A tyrosine on a helix near the target's C terminus is the landmark of this site, an aromatic ring on a partly hydrophobic surface bordered by charged side chains. The target is a CinA C-terminal domain-containing protein from Bacteria division WOR-3, possibly just one domain of it, and the binder is a 67-residue minibinder.

Target sequence: MIQKAVRAALARQLIRKKLTISVCESCTGGMLSSMITDRPGSSKYFVGGVIAYSNEVKRNVVGVKPATLRKHGSVSAEVVVEMARGVRRKLVADIGIAITGIAGPTGGSKKKPVGLVYLGVASRHRVSVKRLLLKGSRDTIRKRACLEALYMVTSCL

Starting binder: SYKKNVKILRALMEKAKATGKPMPPKEAKRAHNTLMDILMDYDDAPEDEKEELLALAKKYGIPANVN

The two are predicted to dock like this:
């Protein structure tokens, strides 16, 4: 349904390359995982995910460093890198995909406005990070963040 | 609208094809965002066209958005 074309492209590349993915979601609340698993056969490449909605889960389940959270906040390039690497390691996948951001309508500030989203894609040898400033409703921001994450992973393969 | 977004995206890709050079940053960002709008919205639009546009975007160098 939504993002069918990019999910199809991602699935073909992952199956062809025999690669697995895991996800760590925050503001998207499981939406990315739902989009991935909506495609039949996704168990061939999707290992699972963690909904690291609180800082405690980011630290205790995904292994985000307390110092990184204190210094940079949960919505930051530094934290999303640790989320992506952490979920990849913890779930034993080839690729870890992470999203953290401020979907709104509240929770923003001057330094970190509503719509600020960081994406991370980690493999064994590299990590890619992307900063987005998305517009729209909470639902639109969350959906767009998921699409951007899928496209980013596709481009990293 | 879907048709308007497709027209914009195809025009940007044709310009990039004609020059043989990477899109300038502003045009690349516009192309990326237009592609995301096409892919995100319009559930009733043809999926084969969306897949074509995605393949063309990769072929003609619309980046995965490096900022």
């Amino acid at each position: 349904m939504i993002q069918k074309a990019v999910r199809a492209a991602l699935a073909r590349q992952l199956i062809r390359k025999k690669l697995t993915i895991s996800v760590c979601e925050s503001c998207t609340g499981g939406m990315l995982s739902s989009m991935i698993t909506d495609r039949p056969g996704s168990s061939k490449y999707f290992v699972g995910g963690v909904i690291a909605y609180s800082n405690e889960v980011k630290r205790n389940v995904v292994g985000v460093k307390p110092a990184t959270l204190r210094k940079h906040g949960s919505v930051s390039a530094e934290v999303v890198v640790e989320m992506a690497r952490g979920v990849r390691r913890k779930l034993v996948a080839d690729i870890g995909i992470a999203i953290t951001g401020i979907a709104g309508p509240t929770g923003g500030s001057k330094k970190k406005p509503v719509g600020l989203v960081y994406l991370g894609v980690a493999s064994r040898h590299r990590v890619s990070v992307k900063r987005l400033l998305l517009k729209g409703s909470r639902d639109t921001i969350r959906k767009r963040a998921c699409l951007e994450a899928l496209y980013m992973v596709t481009s990293c393969l | 609208s879907y048709k308007k977004n497709v027209k914009i995206l195809r025009a940007l890709m044709e310009k990039a094809k004609a020059t043989g050079k990477p899109m300038p940053p502003k045009e690349a960002k516009r192309a990326h965002n237009t592609l995301m709008d096409i892919l995100m919205d319009y559930d009733d639009a043809p999926e084969d066209e969306k897949e074509e546009l995605l393949a063309l975007a990769k072929k003609y160098g619309i980046p995965a958005n490096v900022n």

All structures and effects here come from a prediction model, so real binding could differ.

At the start, the binder's second helix lay against that tyrosine, Tyr151, and the nearby Lys143, Arg144, Leu147 and Glu148. Its third helix reached the target's N-terminal residues, and its tail touched Lys130 and Tyr151. Each variant was made from, and compared with, the best design so far, called the reference.

## Variant 1: E51L

Glu51, on the binder's third helix, rested against target Ala5. With E51L, predicted affinity stayed about level. Leucine kept that contact, which suggests it did not depend on a charge.

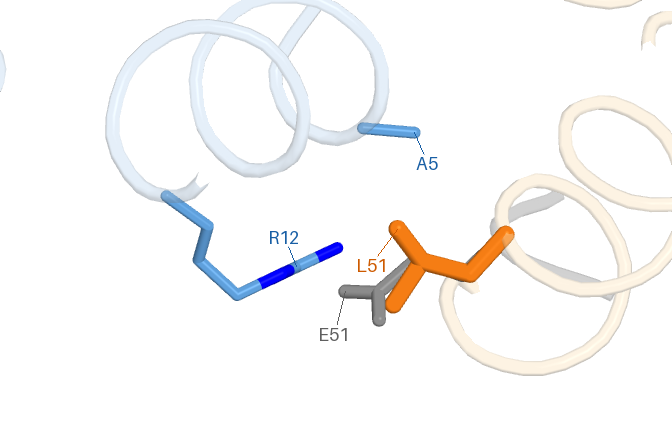
E51L beside target Ala5 and Arg12, with the old side chain gray, the new one orange and target residues blue. Only one of the repeated predictions is pictured each time, with dashes for its possible hydrogen bonds; the text follows the consensus of the predictions, so the two can differ.

## Variant 2: K58P

K58P replaced a third-helix lysine that only grazed target Gln13 and Thr154. The modelled interaction was essentially unchanged. Proline made no lasting contact, and although it often disrupts helices, there was apparently little to lose here.

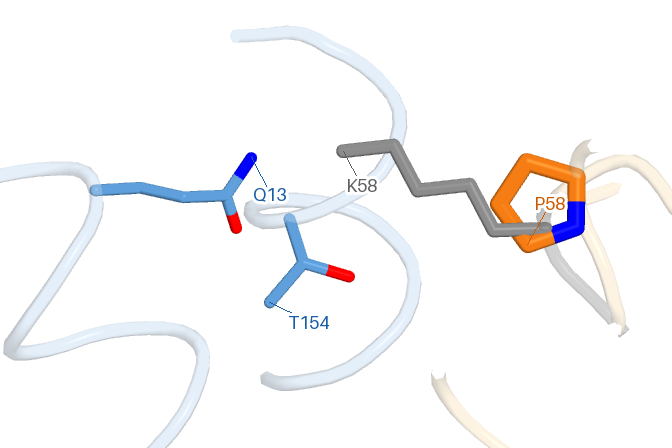
K58P with target Gln13 and Thr154.

## Variant 3: M36L

Binder Met36 sat in the middle of the site, against target Arg144, Leu147, Glu148 and Tyr151. Predicted affinity fell sharply with M36L, and the model could no longer place the binder reliably. Methionine's slender, flexible chain probably fits a space that branched leucine cannot.

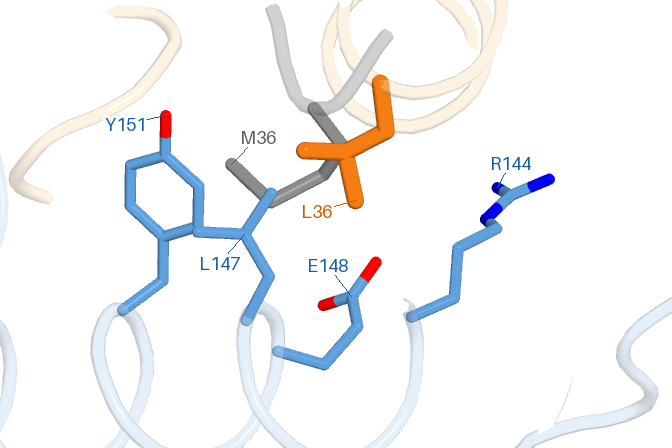
M36L among target Arg144, Leu147, Glu148 and Tyr151.

## Variant 4: A64P

Ala64, in the binder's tail, touched target Tyr151 and hydrogen-bonded to Lys130 through its backbone. The predicted effect of A64P was neutral. Proline lay against Met152 and Ser155 instead, perhaps an even trade.

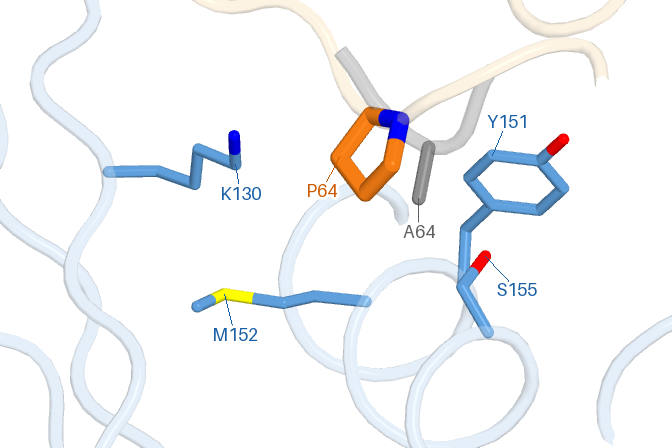
A64P with target Lys130, Tyr151, Met152 and Ser155.

## Variant 5: D41N

D41N removed a negative charge from a second-helix position with no consistent target contact. The modelled interaction got stronger, and this variant became the reference. Asn41 made no lasting contact either, while binder Lys58 gained a hydrogen bond to the backbone of target Thr154. Any benefit of the asparagine seems to have been indirect.

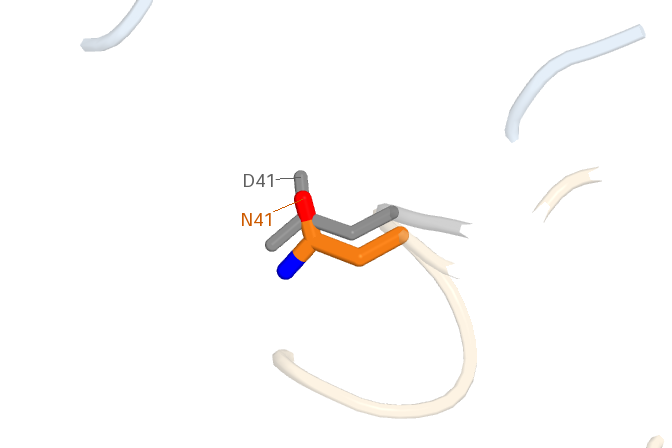
D41N, with no target residue close enough to draw.

## Variant 6: N65K

Binder Asn65, in the tail, only brushed target Lys130. After N65K the design was about as likely to bind, by the model. The lysine stayed just as marginal, probably too loosely engaged for its charge to matter.

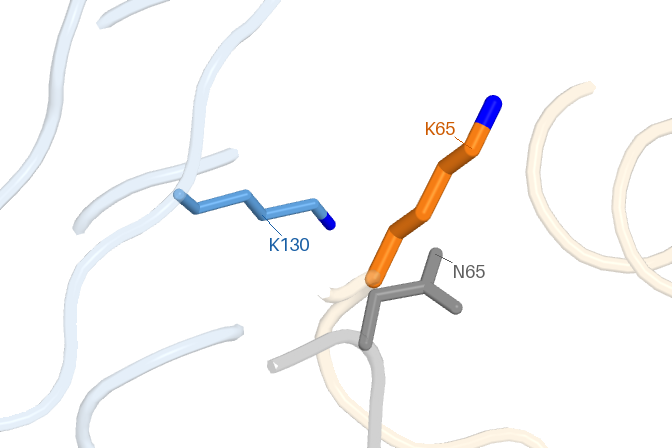
N65K near target Lys130.

## Variant 7: E47Y

Glu47, on the binder's third helix, leaned on target Lys4 and hydrogen-bonded to the backbone of Ala5. E47Y had a negative predicted effect. Tyrosine touched both residues but lacked the hydrogen bond, and binder Glu51 lost its contact with Ala5, as did Lys58 its bond to Thr154. A carboxylate may suit this spot because backbone NH groups at the start of a helix welcome a negatively charged acceptor.

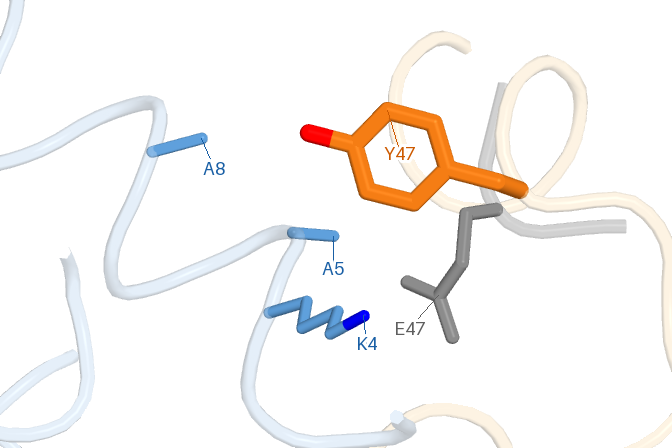
E47Y with target Lys4, Ala5 and Ala8.

## Variant 8: H32Y+E47Y

H32Y+E47Y paired the same replacement of Glu47 with a change at binder His32, which hydrogen-bonded to target Lys130 and Glu148 and lay against Glu148 and Tyr151. The design was far less likely to bind, by the model, and no dependable pose emerged. Since E47Y alone cost less, H32Y probably added to the damage. Histidine's compact ring can donate and accept hydrogen bonds at once, in a geometry tyrosine would struggle to copy.

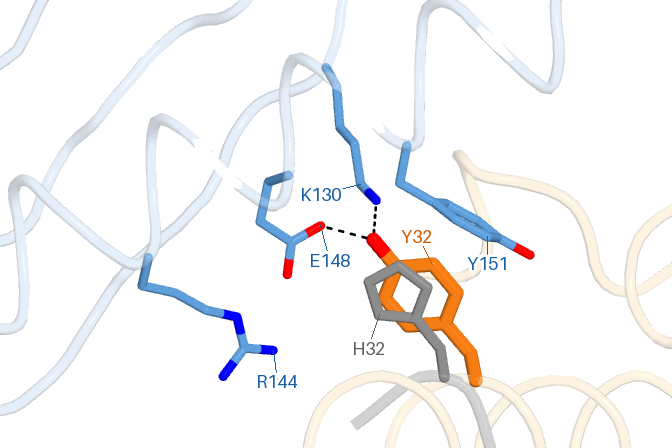
The H32Y change among target Lys130, Arg144, Glu148 and Tyr151.

## Variant 9: K4E+M40F

In K4E+M40F, the binder's own Lys4 had no regular target contact, while Met40 lay against target Thr140, Lys143, Arg144 and Leu147. Predicted affinity hardly moved, so neither change was kept. Phe40 held the same contacts, and Glu4 stayed off the interface. Binder Lys50 reached target Ala5, but Asn33 and Met36 lost Arg144, and Lys58 lost its bond to Thr154. The ring evidently fitted, though the separate effects of the changes could not be read from this pair.

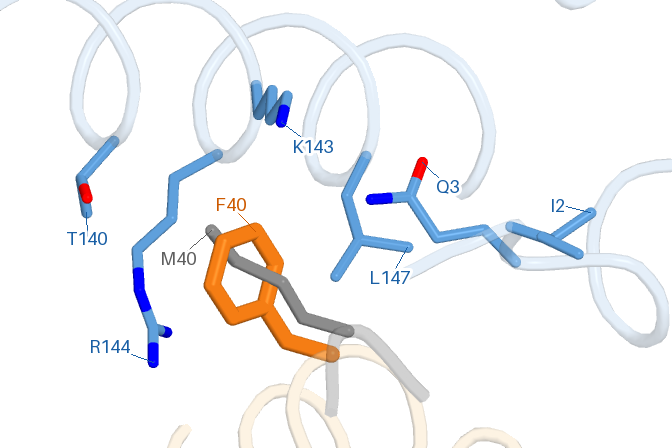
The M40F change with target Ile2, Gln3, Thr140, Lys143, Arg144 and Leu147.

## Variant 10: N67L

The binder's terminal Asn67 formed a backbone-to-backbone hydrogen bond with target Val129. N67L weakened the modelled interaction. The pose shifted, leaving Leu67 only skimming Ala5 and Ala9. Binder Asp43 gained target Met1 and Val66 gained Tyr151, but Leu35 came off Tyr151, Met40 off Thr140 and Glu47 off Lys4. The cost may have come from this wider rearrangement.

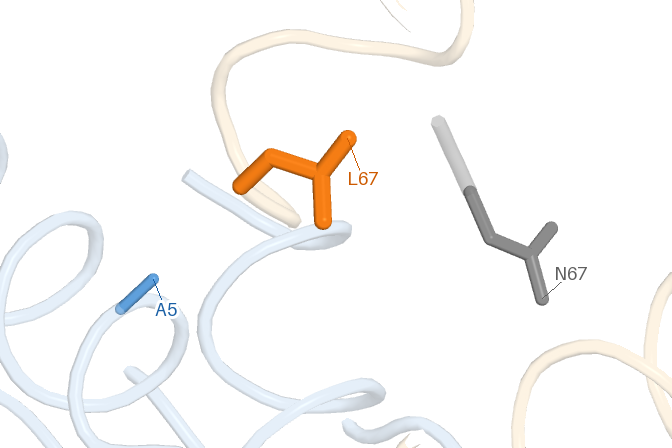
N67L near target Ala5, with the old binder laid onto the new pose.

## Variant 11: K58S

By now, binder Lys58 hydrogen-bonded to target Gln13 and the backbone of Thr154. K58S left predicted affinity much as it was. Serine had no persistent contact, so those bonds appear to have been worth little, as is common for exposed, flexible lysines. That also makes the Thr154 bond a doubtful explanation for the gain with D41N.

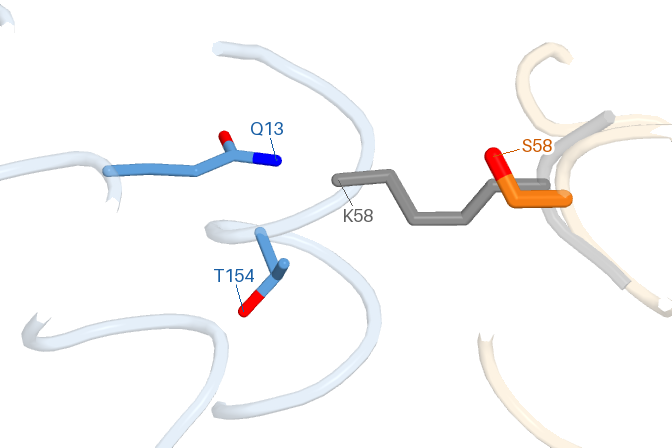
K58S with target Gln13 and Thr154.

## Variant 12: E47K

E47K reversed the charge of the binder glutamate that met target Lys4 and the Ala5 backbone. Predicted affinity decreased steeply. Lys47 found no stable partner. Like tyrosine, it failed to replace the backbone hydrogen bond, and repulsion from target Lys4 could explain why it did worse still.

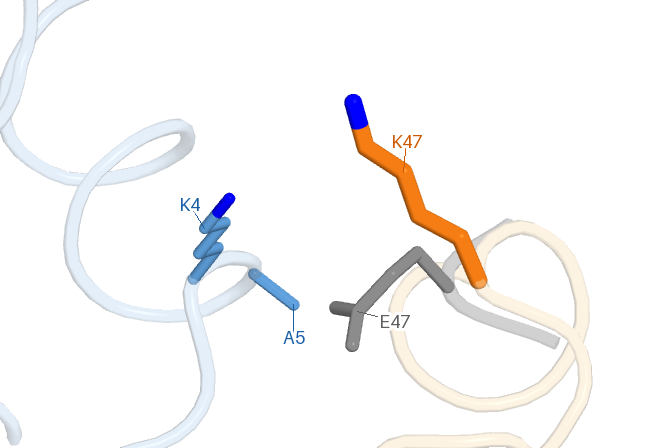
E47K with target Lys4 and Ala5.

## Variant 13: L35F

Leu35, on the binder's second helix, sat against target Tyr151. The modelled interaction became much weaker with L35F. Phenylalanine made no sustained contact and the pose moved. Binder Leu39 picked up target Ile2, but His32 lost its bond to Lys130, and Glu47 let go of Lys4 and Ala5. The ring was probably too bulky for leucine's place.

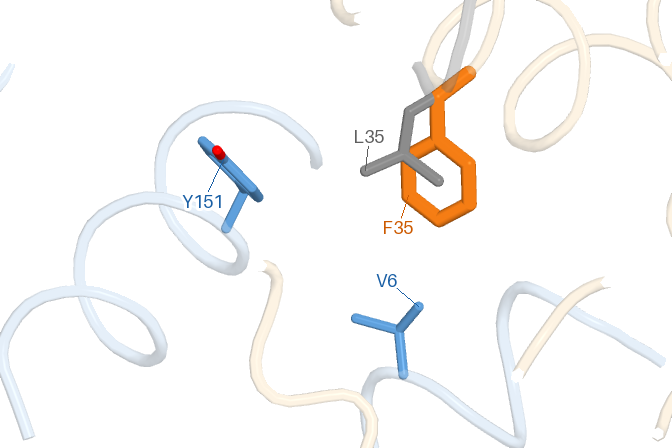
L35F with target Val6 and Tyr151.

## Variant 14: E51Y+K58E

E51Y+K58E altered binder Glu51, which touched target Ala5 and now formed a salt bridge with Arg12, along with Lys58, the partner of Gln13 and Thr154. The predicted effect was negative. Tyr51 lay against Ala5 and Ala9 and hydrogen-bonded to Arg12, while Glu58 scarcely reached Gln13. Both positions had tolerated other residues, so the lost salt bridge, the added bulk or the reversed charge could each be responsible.

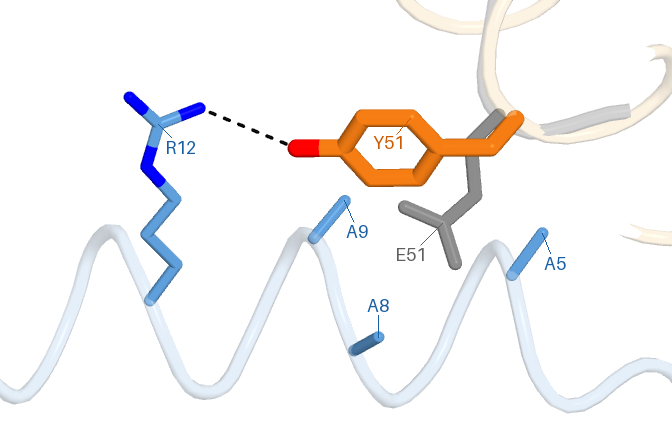
The E51Y change with target Ala5, Ala8, Ala9 and Arg12.

## Variant 15: M40L

M40L shortened the binder side chain lying across target Thr140, Lys143, Arg144 and Leu147. Predicted affinity fell. Leucine traded Thr140 for Ile2 and kept the rest. The contacts explain little, but its branched shape may cover this patch less well than methionine or phenylalanine.

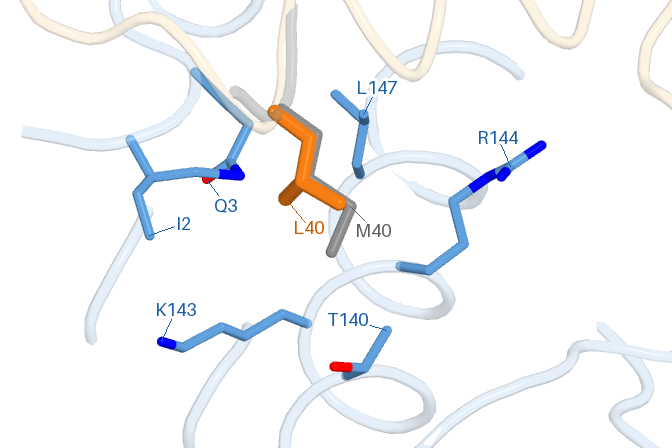
M40L with target Ile2, Gln3, Thr140, Lys143, Arg144 and Leu147.

## Variant 16: L35K

L35K put a charge where binder Leu35 met target Tyr151. By the model, binding became much less likely, and the binder's placement was uncertain. Burying a lysine is costly, and taken with L35F, this suggests the position needs both leucine's size and its nonpolar character.

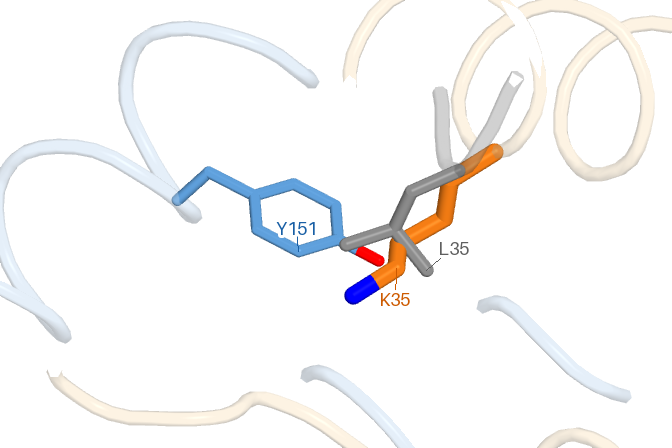
L35K beside target Tyr151.

## Variant 17: L39I

Binder Leu39 rested on target Leu147, and L39I merely moved the branch in its side chain. The predicted effect was strongly negative, with no trustworthy pose left to inspect. Isoleucine branches next to the backbone, which may crowd the helix or spoil a close fit against Leu147.

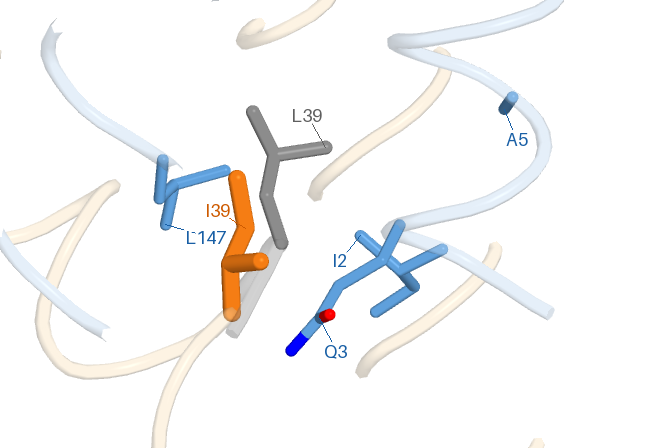
L39I with target Ile2, Gln3, Ala5 and Leu147.

## Variant 18: M13Y+A16K

M13Y+A16K changed first-helix residues that had no regular contact with the target. Predicted affinity rose, and the pair joined D41N in the reference. Neither new side chain engaged the target, but the pose shifted. Binder Leu39 reached Tyr151, Tyr42 met Ala5, and Asp43 hydrogen-bonded to the Gln3 backbone. Meanwhile Asn33 lost its bond to Arg144, Met40 left Thr140 and Glu47 left Lys4. The pair may have adjusted how the binder's helices sit together, though neither change can be credited alone.

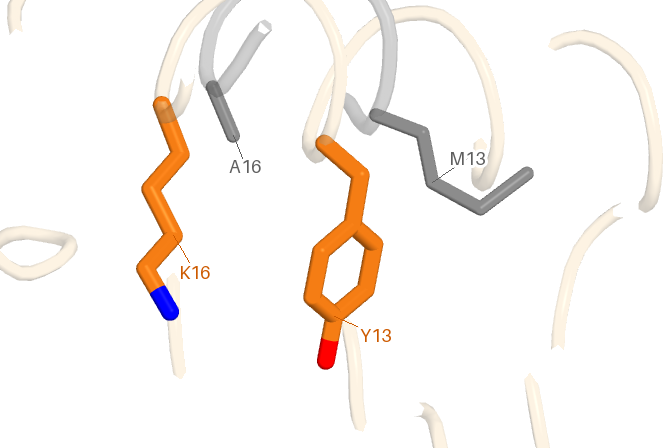
M13Y+A16K, with the old binder laid onto the new pose and no target residue close enough to draw.

## Variant 19: M40F

In the shifted pose, binder Met40 touched target Arg144 and Leu147, and M40F was now made on its own. Predicted affinity increased, making this the reference. Phenylalanine kept those contacts and added Lys143, while binder Met36 lost Arg144. A broad ring plausibly suits a surface formed by leucine and the long stems of lysine and arginine. Its earlier neutral showing could reflect either the accompanying K4E or the different pose.

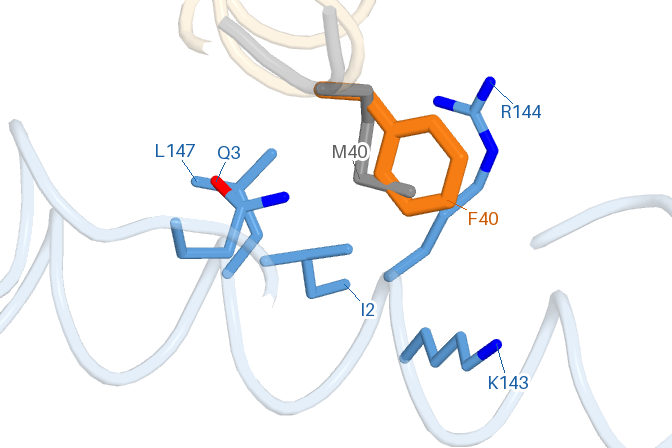
M40F with target Ile2, Gln3, Lys143, Arg144 and Leu147.

## The best design and what the site favors

Variant 19 was the best overall, carrying M13Y+A16K+M40F+D41N. Its predicted affinity was far above that of the start, and its interface was modelled with confidence.

Final binder: SYKKNVKILRALYEKKKATGKPMPPKEAKRAHNTLMDILFNYDDAPEDEKEELLALAKKYGIPANVN

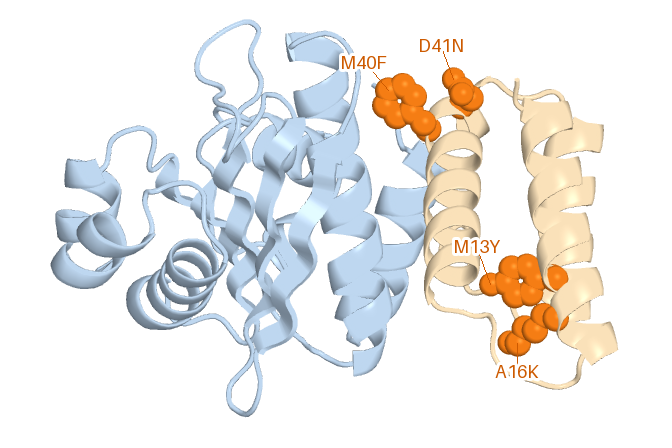
The final complex, with the target pale blue, the binder pale orange and side chains that differ from the start as orange spheres.

The predictions favored a closely fitted helix over target Leu147 and Tyr151, with leucines at binder positions 35 and 39, methionine at 36 and, in the final pose, phenylalanine at 40 against Lys143, Arg144 and Leu147. Polar contacts flanked this core. Binder His32 bridged target Lys130 and Glu148, and Asp37, which was never varied, formed a salt bridge with Arg144.

They also favored an acidic side chain near the target's N-terminal backbone. Glu47 played that part earlier, while in the final design Asp43 bonded to the backbone of Gln3, Lys4 and Ala5, with binder Tyr42 against Ala5. The tail added hydrogen bonds to target Arg12, Tyr151 and Ser155.

By the model, the things to avoid were altered branching at binder positions 36, 39 and 40, bulk or charge at 35, and probably tyrosine at 32. Tyrosine or lysine at 47 and leucine at 67 were also unfavorable in the earlier pose. Single changes at 51, 58, 64 and 65 made little difference, whereas positions off the interface, at 41 and the pair 13 and 16, offered predicted gains while leaving the core side chains intact.